# Shaping a nanobody against a Reichenbachiella endonuclease

Target, the endonuclease from Reichenbachiella sp. 5M10 (possibly one domain of it): MTLGYRILARNYRYKRAEIDMIVSTEDLLLFVEVKYRKSERYGHPEAFVSPNQQSLILSAAAHYLEETRWPKAIRFDVFSVNAENKITHFEDAFH

Starting nanobody: DVQLQASGGGSVQAGGSLRLSCVASQNIYNFYILGWYRQVPGSQRERVALILAGKTTYAGSVEGRFTISRDNAKNSIYLQMNNLKPEDSAVYYCRAWGRSAYWGQGTQVTVSS

The site comprised a target helix (S55 to E66), the following loop and strand (R69 to F76), and the tail (D92 to H95). Residues are numbered sequentially along each chain, not by an antibody scheme. All structures were modeled, and every binding outcome was a prediction rather than a measurement. Each step altered the template, meaning the best design so far.

## 1. R99F/A101I

In the binder's CDR3, R99 grazed target A73 and D92, while A101 rested against target P71 and K72. The pair was predicted to be strongly detrimental to binding. No reliable pose emerged, and neither replacement could be blamed separately.

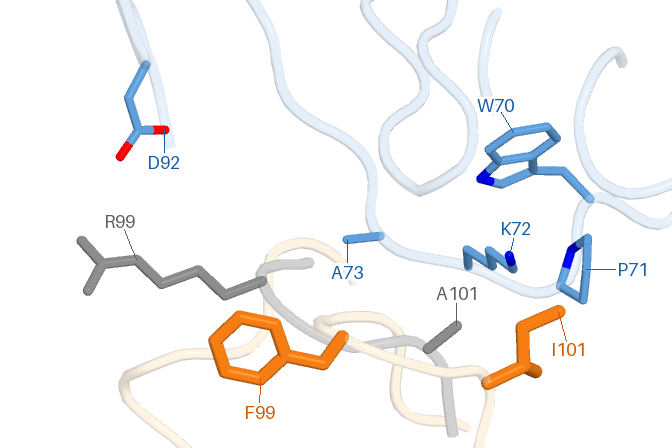
R99F/A101I, with old side chains gray, new ones orange, and target W70, P71, K72, A73 and D92 blue. In every panel, a dashed line is a polar contact in that particular model; the discussion ignores those that don't recur across predictions.

## 2. Y32I/I33W

In CDR1, Y32 lay against target L58, I74, F76, F94 and H95 and hydrogen-bonded to D92; its neighbor I33 touched target A61 and A62. The variant was modeled as a far worse binder than the template. It could not be placed confidently, perhaps because tryptophan crowded the helix.

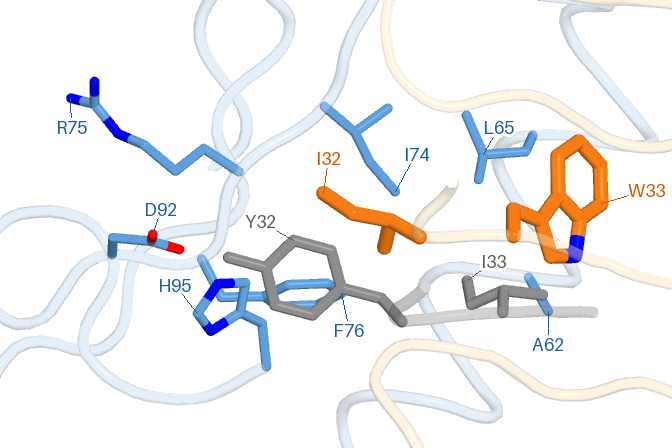
Y32I/I33W near target A62, L65, I74, F76 and D92.

## 3. I33L/A101D

Binder I33 met target A61 and A62, and binder A101 met target P71 and K72. With these replacements, the predicted complex weakened greatly. Its arrangement was uncertain; burying a charge may have been costly, but the leucine could also have contributed.

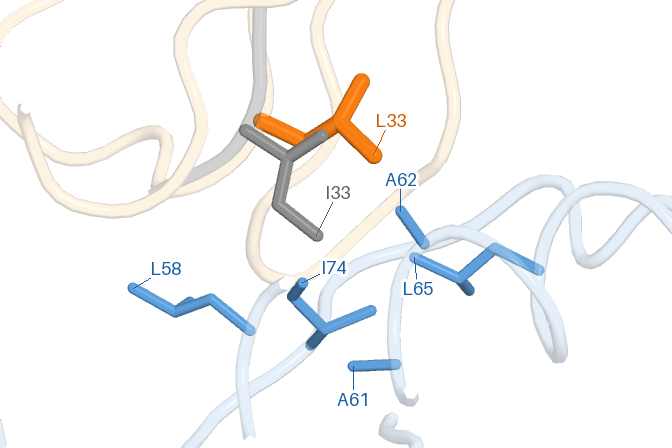
I33L, overlaid on the earlier pose, near target L58, A61, A62 and L65.

## 4. Y32N

The binder's Y32 reached across the target's helix, strand and tail. Replacing it with asparagine brought a predicted improvement, and this became the template. N32 kept contact with target F76 and hydrogen-bonded to the F94 backbone, while binder I33 gained target L58. A smaller polar residue may have let CDR1 settle more comfortably.

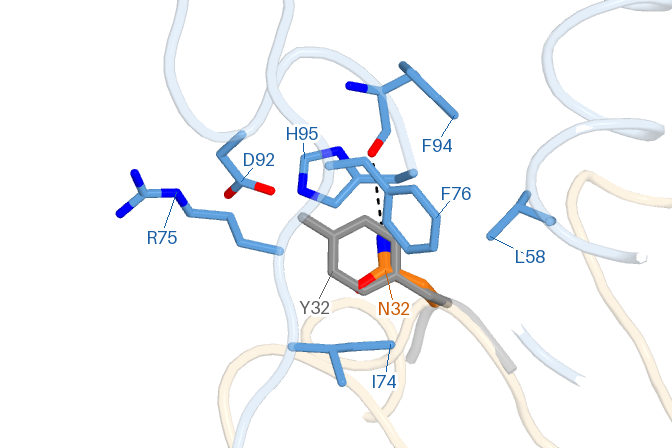
Y32N among target L58, I74, F76, D92, F94 and H95.

## 5. G98M

G98 in CDR3 shared a main-chain hydrogen bond with target I74. Modeling suggested that G98M severely hindered recognition. No dependable pose remained; such close backbone pairing probably left little room for a side chain.

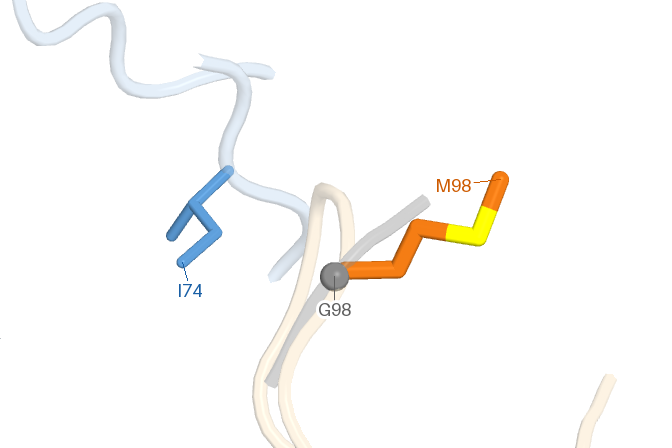
G98M, overlaid on the earlier pose, beside target I74.

## 6. A101S

Binder A101 now leaned on target K72. Relative to the template, A101S was likely very harmful to binding. The variant had no convincing placement, but the added hydroxyl may have had to shed water without finding a partner.

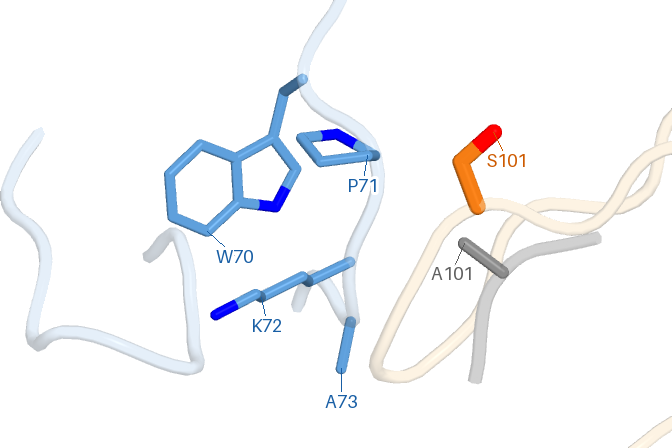
A101S, overlaid on the earlier pose, beside target W70 through A73.

## 7. A53G/K55G

In CDR2, A53 and K55 both touched target S55. The variant was predicted to bind better than the template and replaced it. G53 only brushed target L58 and H95, and G55 had no lasting contact. Binder I33 lost target L58, and framework Y37 lost target E66. These losses did not explain the gain, although glycines might have relieved loop strain.

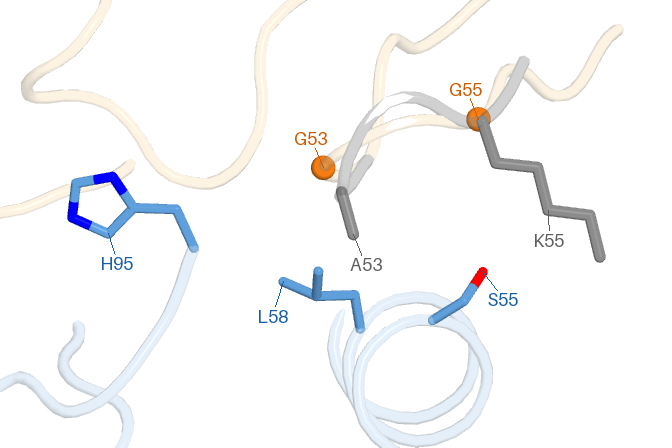
A53G/K55G near target S55, L58 and H95.

## 8. L52V/A101G

L52 in CDR2 sat against target S59, and binder A101 against target K72. Owing to the pair, the modeled complex weakened sharply. V52 met target L58 instead, and G101 merely skimmed target P71 and K72. Despite some new packing elsewhere, the salt bridge from framework R47 to target E66 was among several contacts lost. Either shortened residue might have unsettled the fit.

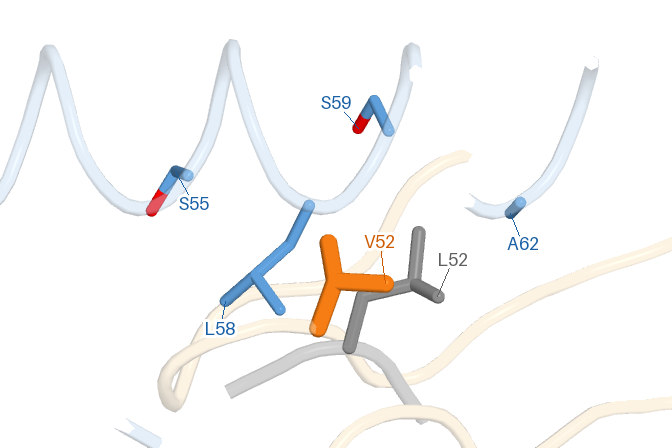
L52V near target S55, L58, S59 and A62.

## 9. W97I

W97 in CDR3 covered target L65 and I74 and hydrogen-bonded to the W70 backbone. The prediction was that W97I badly impaired recognition. No trustworthy pose was found, plausibly because isoleucine lacked both the broad ring and its hydrogen-bond donor.

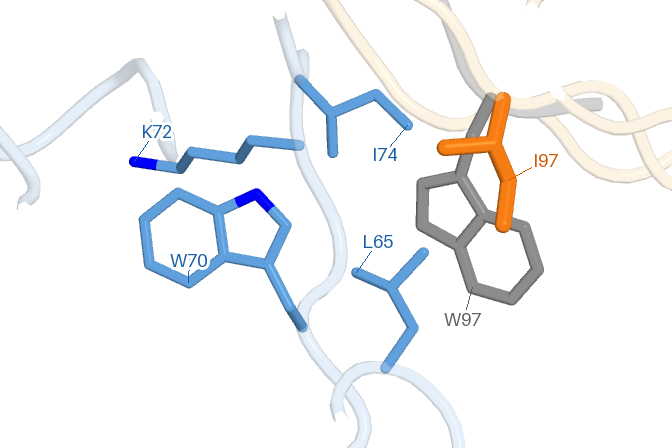
W97I, overlaid on the earlier pose, near target L65, W70, K72 and I74.

## 10. L52I

Binder L52 contacted target S59. Its replacement by isoleucine was predicted to be highly detrimental. I52 shifted to target L58, while binder Y37 regained target E66. Branching close to the backbone, which valine shares, may have fitted poorly against the helix.

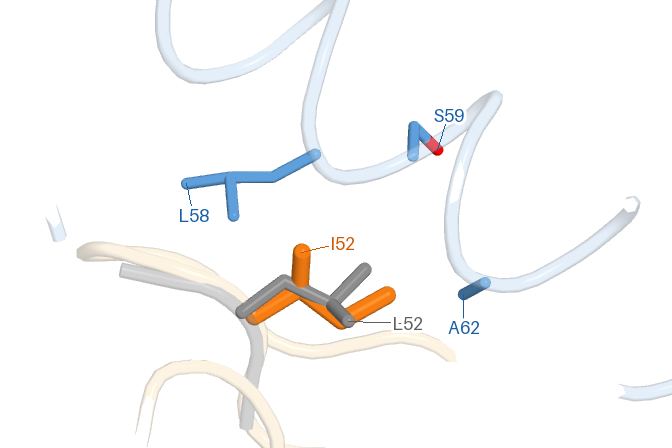
L52I beside target L58, S59 and A62.

## 11. N32Y/G53N

Binder N32 touched target I74 and F76 and bonded to the F94 backbone; binder G53 grazed target L58 and H95. The variant was computed to be a much poorer binder than the template. Y32 recovered broad packing and its bond to target D92, and N53 made only glancing contacts. However, binder R47 lost its salt bridge and L52 left target S59, suggesting that the added bulk displaced the nanobody.

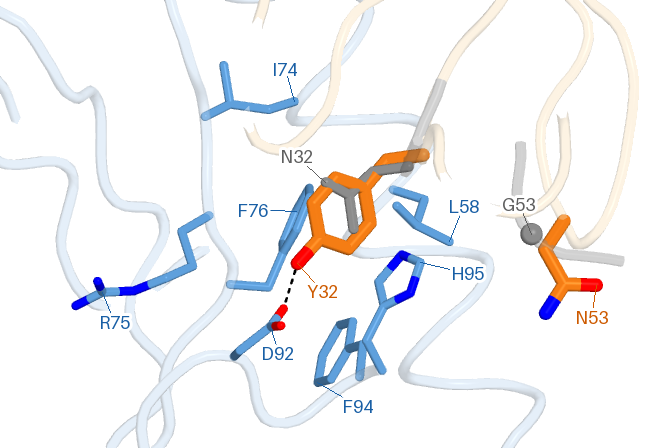
N32Y/G53N near target L58, I74, F76, D92 and F94.

## 12. L52S

Binder L52, still resting on target S59, was changed to serine. The modeled complex weakened as a result. S52 met target L58; binder I33 traded target A62 for L58 and F76, and binder N32 bonded to target D92. Serine probably offered too little nonpolar surface, and like valine and isoleucine it gave up S59.

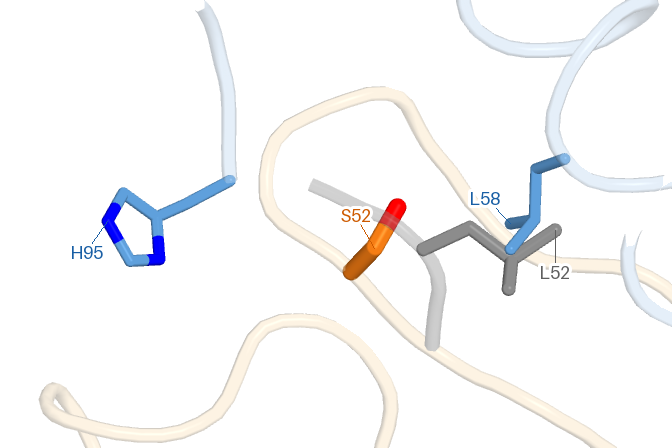
L52S near target L58 and H95, with the old binder overlaid on the new pose.

## 13. G54D

G54 in CDR2 had no persistent target contact. Changing it to aspartate gave a predicted improvement that was carried forward. D54 only grazed target S55, but binder Y37 regained its packing and hydrogen bond with target E66. The benefit may have been indirect, through loop shape, since the same recovery had not rescued L52I.

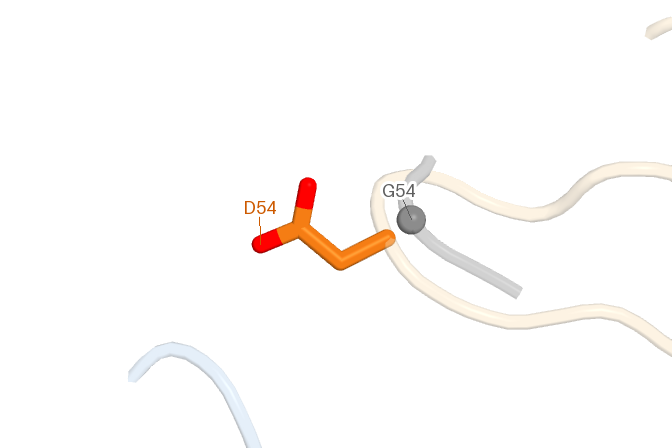
G54D, with no target residue near enough to be drawn.

## 14. R95G

R95 in CDR3 hydrogen-bonded to the backbone of target W70. Modeling indicated that R95G greatly hindered recognition. G95 made no stable contact, binder Y29 left target H95, and binder Y37 lost its bond to target E66. Arginine may have braced the wider interface as well as supplying a bond.

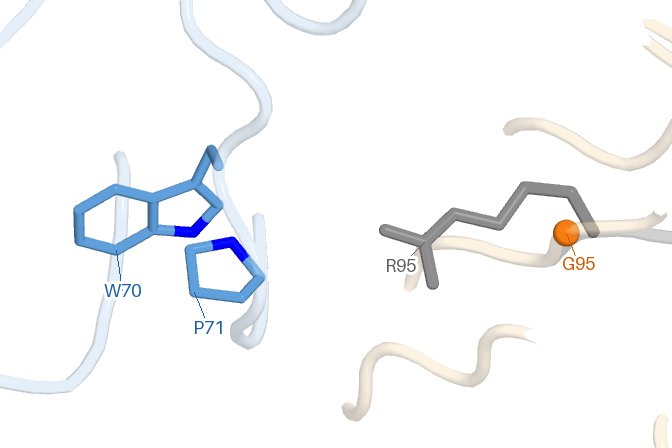
R95G beside target W70 and P71.

## 15. S100G

S100 in CDR3 lightly touched target A73. S100G was likely neutral for binding, so the template stayed. G100 brushed target K72 and A73, and binder I33 gained target L58. Binder R95 and W97 both lost their bonds to target W70, suggesting that those bonds alone did not explain their importance.

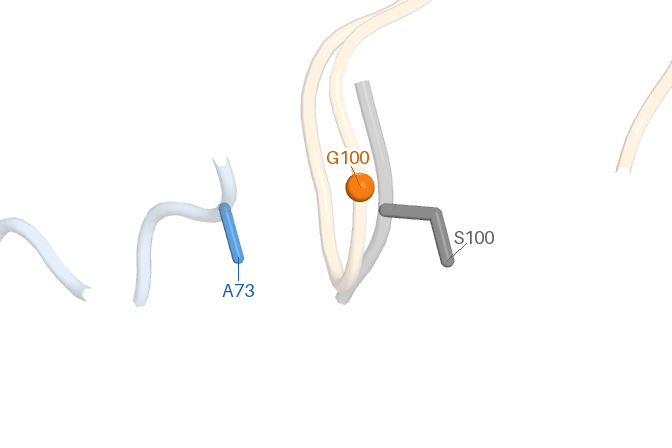
S100G beside target A73.

## 16. Y29F

Y29 in CDR1 lay against target H95. The variant was predicted to bind about as well as the template and was not adopted. F29 held no steady contact, so that interaction probably contributed little.

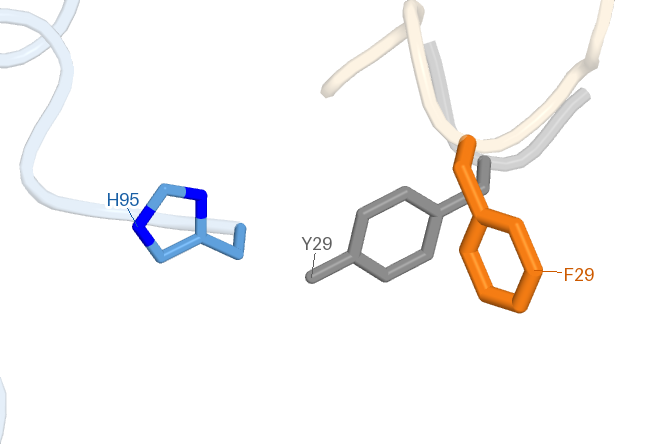
Y29F beside target H95.

## The resulting design and its lessons

The best design carried Y32N/A53G/G54D/K55G. It had a confidently modeled interface and was predicted to bind far better than the starting nanobody.

Final sequence: DVQLQASGGGSVQAGGSLRLSCVASQNIYNFNILGWYRQVPGSQRERVALILGDGTTYAGSVEGRFTISRDNAKNSIYLQMNNLKPEDSAVYYCRAWGRSAYWGQGTQVTVSS

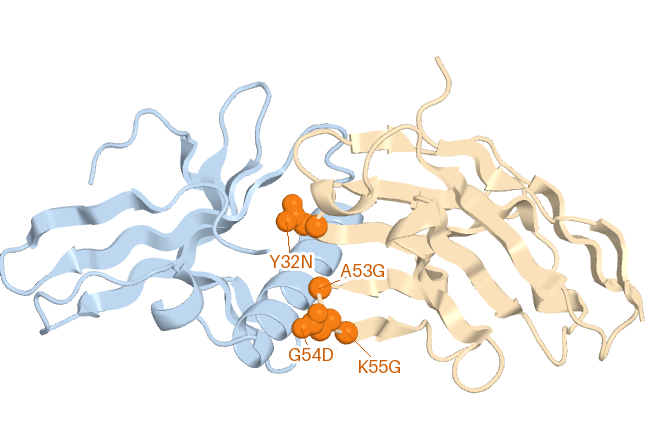
The final complex, with the target pale blue, the binder pale orange, and side chains differing from the start as orange spheres.

Along the target's loop and strand, the predictions favored an intact CDR3: arginine at 95, a large aromatic at 97 over target L65 and I74, glycine at 98 for backbone pairing, and alanine at 101 against target K72. Along the helix, they favored leucine at binder position 52, which finally touched both target L58 and S59. Binder I33 on target A62, binder Y37 and R47 on target E66, binder Q44 on target R69 and a salt bridge from binder R99 to target D92 also belonged to the final interface, though none was tested alone.

The predictions further favored a small polar asparagine at binder position 32, beside target F76, and aspartate at 54 between the jointly introduced glycines at 53 and 55. Binder positions 29 and 100 tolerated modest replacements. The changes to avoid were shrinking 95 or 97, adding a side chain at 98, making 101 polar, and exchanging L52, even for its isomer isoleucine.